Researcher: The target is a Crp/Fnr family transcription regulator from Alphaproteobacteria, one of a large group of bacterial proteins that switch genes on or off by binding DNA. The sequence may cover only one domain of it. The starting binder is a 63-residue minibinder.

Target sequence: MAIDALVKPLMNVAIFQGLKPLQITEIARRAERVVYRPGQAIIEEDVDGDAAVLIVSGDAVRISGPGCEGAPREIAQGALLGEMAMLIETQHSSTVIARGSVRALRITRADLHAQMEEDPAVADHFVGKITGRLTRLAQELRTVDATLGGGQENLADATVH

Starting binder sequence: DEIEEILEKAFKSKNPRAREAARYFYFFLIYYPSSSIPREEAEELTRELMELFREWLEEEENQ

The predicted pose of the binder on its target:
Amino acid sequence: MAIDALVKPLMNVAIFQGLKPLQITEIARRAERVVYRPGQAIIEEDVDGDAAVLIVSGDAVRISGPGCEGAPREIAQGALLGEMAMLIETQHSSTVIARGSVRALRITRADLHAQMEEDPAVADHFVGKITGRLTRLAQELRTVDATLGGGQENLADATVH
Amino acid sequence: DEIEEILEKAFKSKNPRAREAARYFYFFLIYYPSSSIPREEAEELTRELMELFREWLEEEENQ
Repeated sequence: MAIDALVKPLMNVAIFQGLKPLQITEIARRAERVVYRPGQAIIEEDVDGDAAVLIVSGDAVRISGPGCEGAPREIAQGALLGEMAMLIETQHSSTVIARGSVRALRITRADLHAQMEEDPAVADHFVGKITGRLTRLAQELRTVDATLGGGQENLADATVH
Repeated sequence: DEIEEILEKAFKSKNPRAREAARYFYFFLIYYPSSSIPREEAEELTRELMELFREWLEEEENQ
């Protein structure tokens, strides 16, 4: 698939939203195009990951991990699987299997790191996204009372409510 | 060193949310120097997060 055709699917990925088209084009240019055969694992729970995987086309299903209680879950086209693995050294938290032939784009941690080192605006983007998530999780790690009492987000706040 | 100790404990926390937060904190520490964030702001945020993790991990140990 041509790089231009990958820009819009990549721009629709939540963690990439806010990047400029040229920055997205560079992610697509560095990425690896892969095809998964029926039955192949795209990501595997508890296996070290080195890349996130964008589903371009094809039928994939999540068979284990968070959000998969009781039944396998269909993976939508344009989904980015294993996003933490392109950011840091980590293991995948779920298993996704190709049910048919699946065309995908692998965005490796090494390539994303290199792009962030070369372009501070790209580093600013991901640091901003992750800081926002971290701030939100920090609020959730406070006491249940702060959550239930209609508390307001306050990064500098001591335990209240 | 102190950051390393806190991260090691947080990565092994029984709480999946704490493990997730530790991964985000680790990412921030690695990549903020490549960003435009002022060093003073990054150091202040790091200090605040360290205190939060420290308090939370102590509470976890008492549970």

Where on the target does this binder sit?

Modeller: Mostly on helices. The target offers a greasy strip made of M84, L87, M116, F126, V127, I130, L134, L137 and A138, with polar or charged residues such as H113, D124, R133 and E140 around it. The binder's helix 2 covers most of the strip: Y24, F25, F27 and F28 lie against it, R17 pairs with the target's E140, and Y31 hydrogen-bonds to H113. The loop after helix 2 reaches D124 and V127, and helix 3 adds L49 and L52 near L134 and A138. All of this is computed: the structures are modelled, and binding effects are judged in silico from a model's interface score, with nothing measured.

Researcher: Start with the loop. What does S35N do?

Modeller: It scores below the starting design, so S35 stays. S35 rests against the target's D124 and V127, while N35 holds no lasting contact with the target. Next door, S36 still lies against D124 but loses its backbone hydrogen bond to it. Asparagine is larger than serine, and my inference is that the extra bulk disturbs a snug stretch of loop.

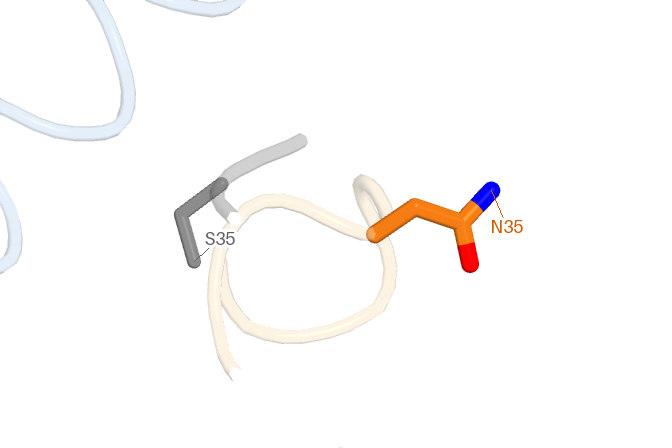
S35N, with the old side chain in gray and the new one in orange; no target residue, which would be blue, is close enough to be drawn. Each close-up shows one of several predicted models, with close polar atoms joined by dashes; a bond that most other predictions lack is treated as absent in the text.

Researcher: Two residues along, what about I37L?

Modeller: The predicted effect is neutral, and I37 is kept. I37 sits against the target's V127; L37 lets go of it and only grazes D124. Elsewhere, the binder's R17 gains contact with L137. The two side chains are equally greasy and alike in size, which probably explains why so little changes.

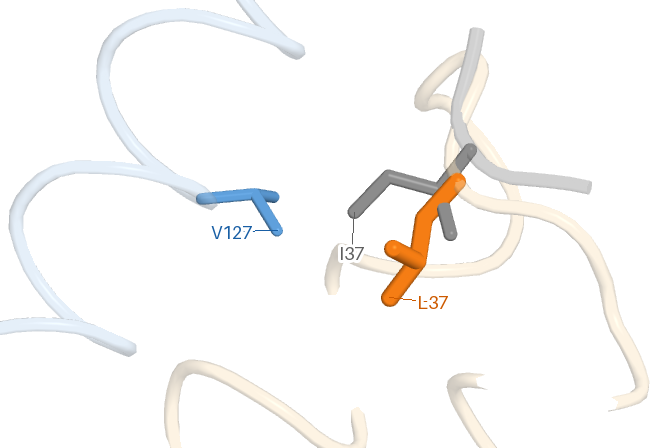
I37L in the loop, with the target's V127.

Researcher: Over on helix 3, the next mutation is L52N. Does a polar residue work there?

Modeller: It scores level with the current lead, which remains the starting design. L52 lies against the target's A138. N52 turns to R142 instead, touching it and forming a hydrogen bond, while the binder's E59 comes up against D145. A polar contact seems to stand in for a greasy one, with no predicted net gain.

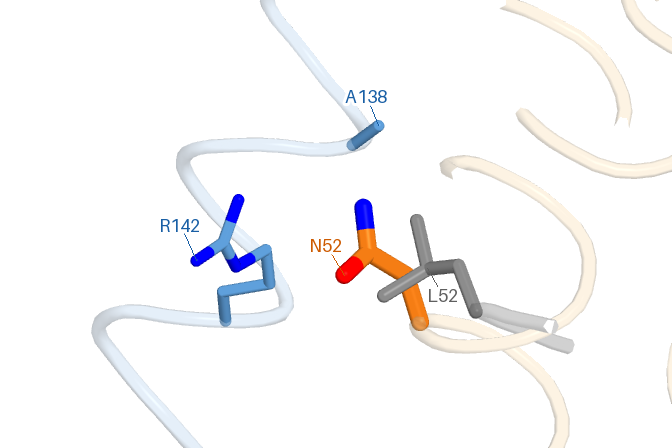
L52N on helix 3, with the target's A138 and R142.

Researcher: Near the start of helix 2, R17 pairs with a target acid. What happens with R17L?

Modeller: No real change is predicted, so R17 stays. The salt bridge to the target's E140 disappears, and L17 makes only light contact with L137 and L141. Perhaps being greasy beside those two leucines offsets the lost charge pairing, though contacts this faint don't settle the matter.

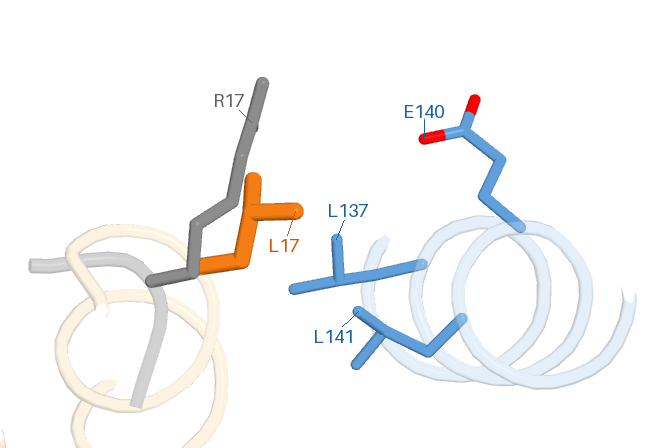
R17L on helix 2, with the target's L137, E140 and L141.

Researcher: Back to the loop, this time with an aromatic: S35Y?

Modeller: This is a poorer predicted binder than the current lead, and S35 is kept again. Y35 still touches D124 and V127, as the serine does, and the binder's Y24 gains a hydrogen bond to R133. But F27 loses M116 and F28 loses V127, both on the target's greasy strip. A likely reading is that the large ring takes up room and costs its neighbours some of their fit.

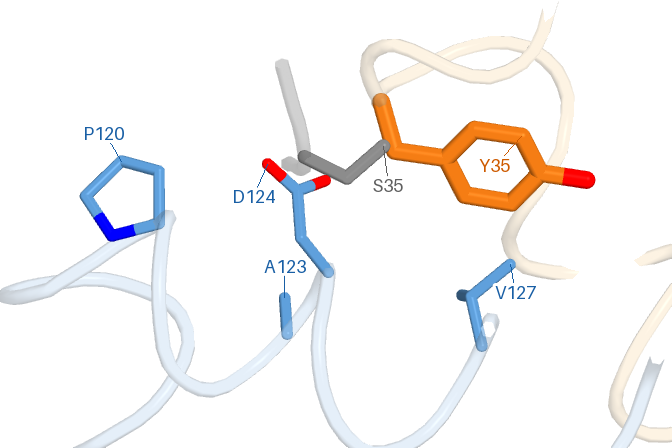
S35Y in the loop, with the target's P120, A123, D124 and V127.

Researcher: N15 sits in the loop just before helix 2. How does N15L fare?

Modeller: It comes out even, and N15 remains. The asparagine only brushes the target's L141, and the leucine finds no lasting contact at all. F25 loses L134, and the binder's E55 ends up near D145, where two negative charges face each other. Position 15 seems too far out on the rim to matter much either way.

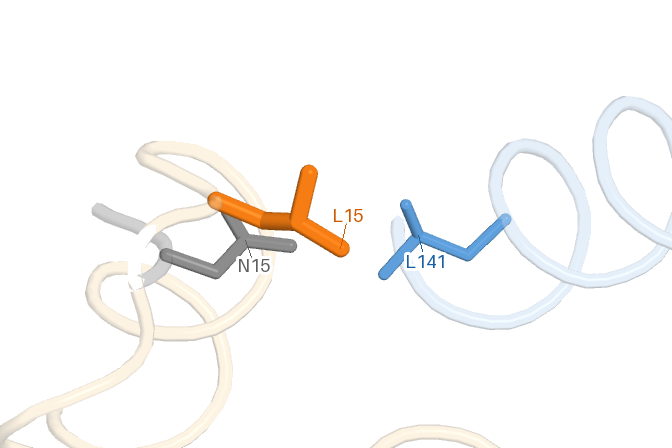
N15L before helix 2, with the target's L141.

Researcher: At the other end of helix 2, S34K would put a positive charge near the target's E117. Does it help?

Modeller: Binding is predicted to stay about the same, and S34 is retained. The serine makes light contact with M116, E117, P120 and A123. K34 does much the same, minus M116, and forms no salt bridge with E117. A charge without a settled partner probably adds little.

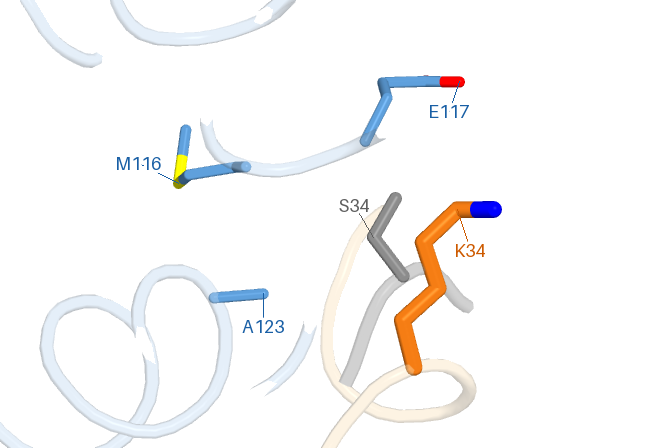
S34K at the end of helix 2, with the target's M116, E117 and A123.

Researcher: Return to position 17, now keeping the charge: R17K?

Modeller: This one is predicted to boost binding, and K17 is carried forward in the new lead. K17 keeps the salt bridge to the target's E140 and also rests against L137, which R17 does not do in the previous lead. F25 loses its contact with L134 along the way. I infer that lysine suits the spot because its tip is charged while the rest of its chain is greasy enough to lie on a leucine.

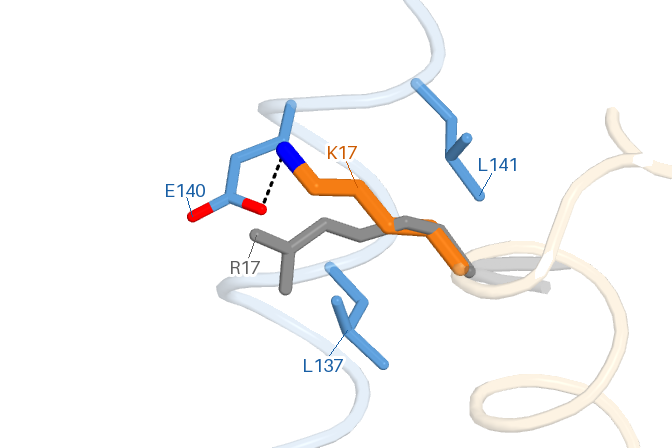
R17K on helix 2, with the target's L137, E140 and L141.

Researcher: With K17 in place, the next round repeats S35N. Does the new background change the answer?

Modeller: The predicted effect is negative here too, so S35 stays. N35 just grazes D124 and gives up V127. S36 loses its backbone hydrogen bond to D124, F27 loses M116 and F28 loses V127. F25 does regain L134, and Y31 picks up V127, but the balance is still unfavourable. As before, the larger polar side chain appears to fit this tight loop badly.

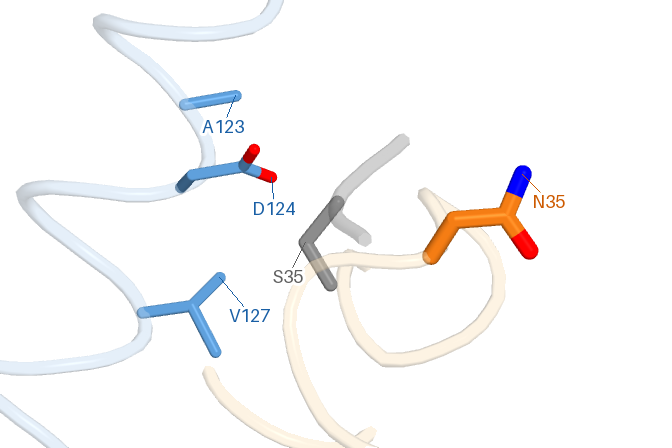
S35N in the design carrying K17, with the target's A123, D124 and V127.

Researcher: R23 is on helix 2, facing the target's I88. What about R23N?

Modeller: It scores below the current lead, and R23 is kept. On paper the local contacts improve: R23 touches I88, while N23 touches I88 and E89 and hydrogen-bonds to the backbone of E89. Elsewhere K17 loses L137 and F28 swaps V127 for L134, while F27 gains H113 and Y31 gains A123. One plausible reason is size, since asparagine is much shorter and covers less of the greasy surface.

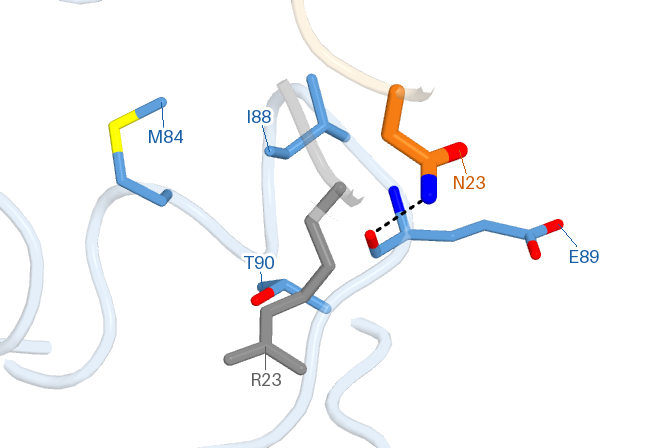
R23N on helix 2, with the target's M84, I88, E89 and T90.

Researcher: W56 is a big aromatic on helix 3. What does W56Q do?

Modeller: It is a better predicted binder, and Q56 joins K17 in the lead. The contacts at position 56 don't explain it: W56 lies against the target's L141, and Q56 has no lasting contact. The gains are elsewhere, with hydrogen bonds from R23 to T90 and from Y24 to R133, and F25 back on L134, against the loss of F28 on V127. Possibly the bulky tryptophan was holding the rest slightly out of place, but that is a guess.

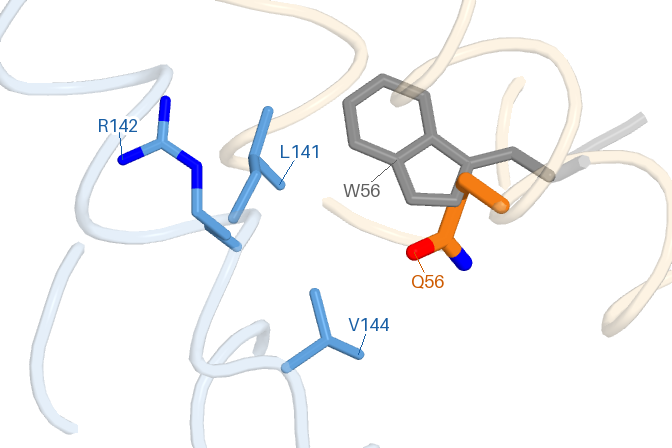
W56Q on helix 3, with the target's L141, R142 and V144.

Researcher: Position 52 again, with a smaller greasy residue: L52V?

Modeller: The two are predicted to be on a par, so L52 stays. In this lead L52 touches A138 and R142; V52 touches L141 and R142. The binder's L49 takes up contact with A138, and A18 gains L141. One greasy side chain replaces another, and the neighbours seem to fill what is left open.

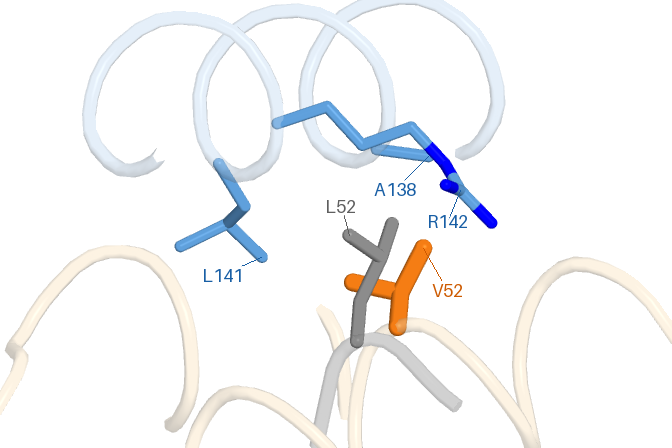
L52V on helix 3, with the target's A138, L141 and R142.

Researcher: And R23Y, which keeps the size but drops the charge?

Modeller: It neither gains nor loses in the prediction, and R23 is retained. R23 lies on M84 and I88 and hydrogen-bonds to T90. Y23 covers M84 and I88 as well, and touches T90 without the hydrogen bond. A broad aromatic ring probably makes up for the lost polar contact.

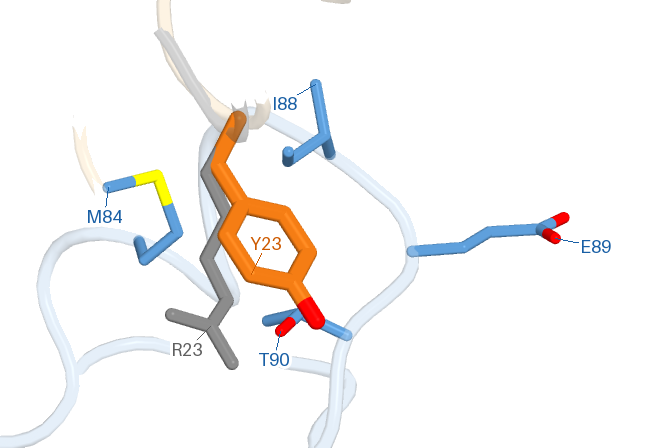
R23Y on helix 2, with the target's M84, I88, E89 and T90.

Researcher: Towards the end of helix 3, E59K reverses a charge near the target's D145. What follows?

Modeller: Little changes in the prediction, and E59 stays. The glutamate has no lasting contact with the target, whereas K59 forms a salt bridge with D145, and F28 regains V127. Even so, the score hardly moves. A salt bridge at an exposed edge often earns little, because water competes for both charges, and that may be the case here.

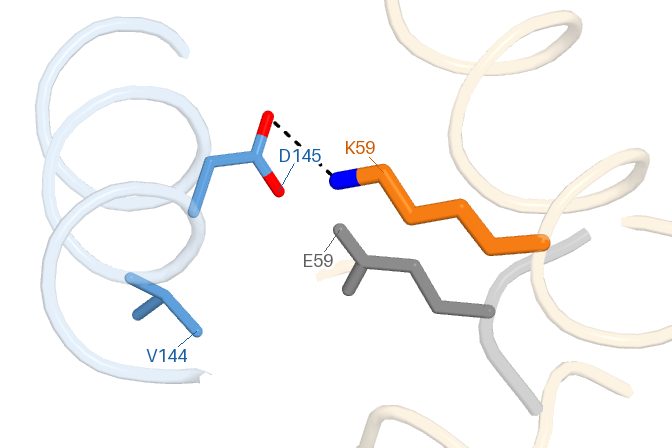
E59K on helix 3, with the target's V144 and D145.

Researcher: L49 is in the middle of helix 3, against the target's L134. How does L49M do?

Modeller: It scores above the current lead, so M49 is carried forward with K17 and Q56. M49 keeps L134 and adds A138, and the binder's A18 gains L141. Against that, R23 loses its hydrogen bond to T90 and F28 loses L134. Methionine is long, flexible and greasy, which may be what lets it touch both residues.

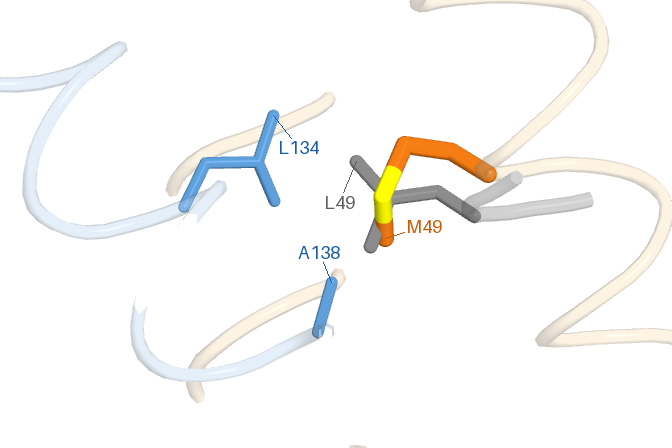
L49M on helix 3, with the target's L134 and A138.

Researcher: Now S36F, beside the sensitive S35?

Modeller: The score stays level, and S36 is kept. S36 hydrogen-bonds to D124 through both its backbone and its side chain. F36 keeps the backbone bond, loses the other, and lies against P120, A121 and D124. Y24 also loses its hydrogen bond to R133. New greasy contact seems to be paid for with lost polar contact.

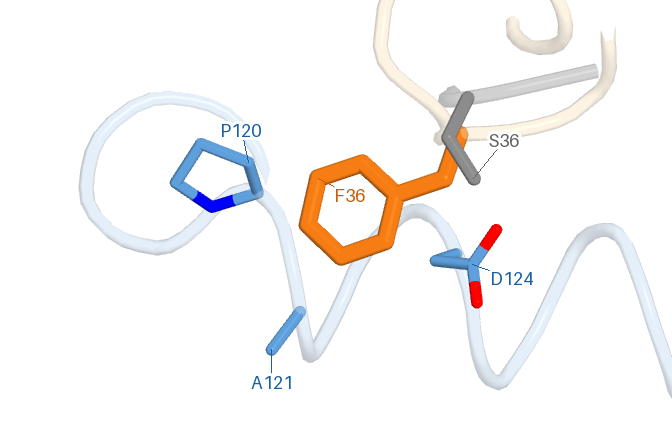
S36F in the loop, with the target's P120, A121 and D124.

Researcher: What if S35 gets smaller instead, with S35A?

Modeller: It performs about as well as the current lead in the prediction, and S35 remains. A35 touches D124 and V127 just as the serine does. The serine's hydroxyl therefore seems to matter little, which fits the idea that small size is what counts here.

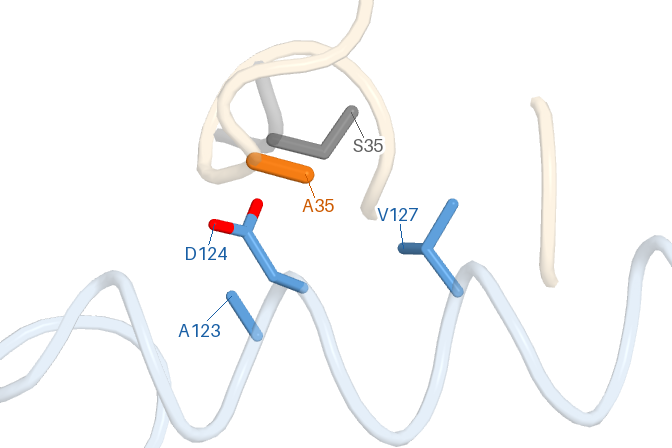
S35A in the loop, with the target's A123, D124 and V127.

Researcher: Which design is the best overall, and how does it compare with the start?

Modeller: The best is the lead carrying R17K + W56Q + L49M. It is predicted to be a far better binder than the starting design, and its modelled interface is confident. Whether it binds in reality is unknown.

Best design sequence: DEIEEILEKAFKSKNPKAREAARYFYFFLIYYPSSSIPREEAEELTREMMELFREQLEEEENQ

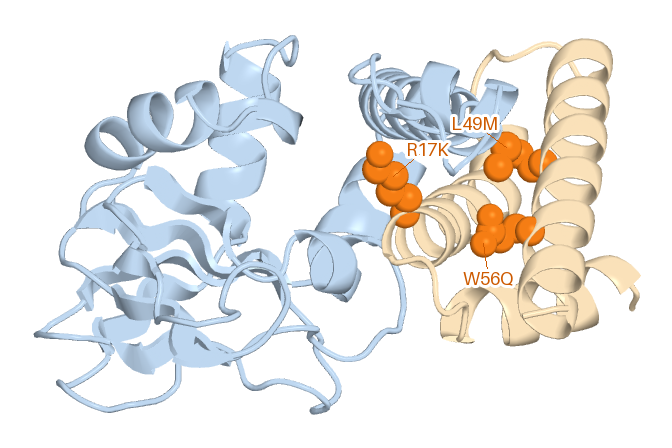
The whole complex, with the target in pale blue, the binder in pale orange and the side chains that differ from the start as orange spheres.

Researcher: So what does this target want from a binder?

Modeller: The predictions favor a helix that lays greasy and aromatic side chains along the strip from M84 to L137. In the best design, Y24, F25, F27 and F28 do that, and Y24 and Y31 add hydrogen bonds to R133 and H113. None of those four aromatics, nor Y31, is varied here, so their importance is inferred from contacts alone.

Position 17 favors lysine, which pairs with E140 and lies along L137; arginine and leucine score lower, and level with each other. Position 49 favors a long, flexible, greasy side chain that spans L134 and A138. Position 23 wants size: arginine and tyrosine do equally well, and asparagine does worse. Position 35 wants to be small, as serine or alanine, and both asparagine and tyrosine are best avoided. At position 56, glutamine is favored over tryptophan, though the contacts don't say why.

Other positions are forgiving. Position 52 accepts leucine, valine or asparagine, and the single swaps at 15, 34, 36, 37 and 59 make no clear difference. An extra charge on the rim, even one that finds a partner, is not predicted to buy much. The better use of a mutation here is to improve the fit against the greasy strip without crowding the loop beside D124.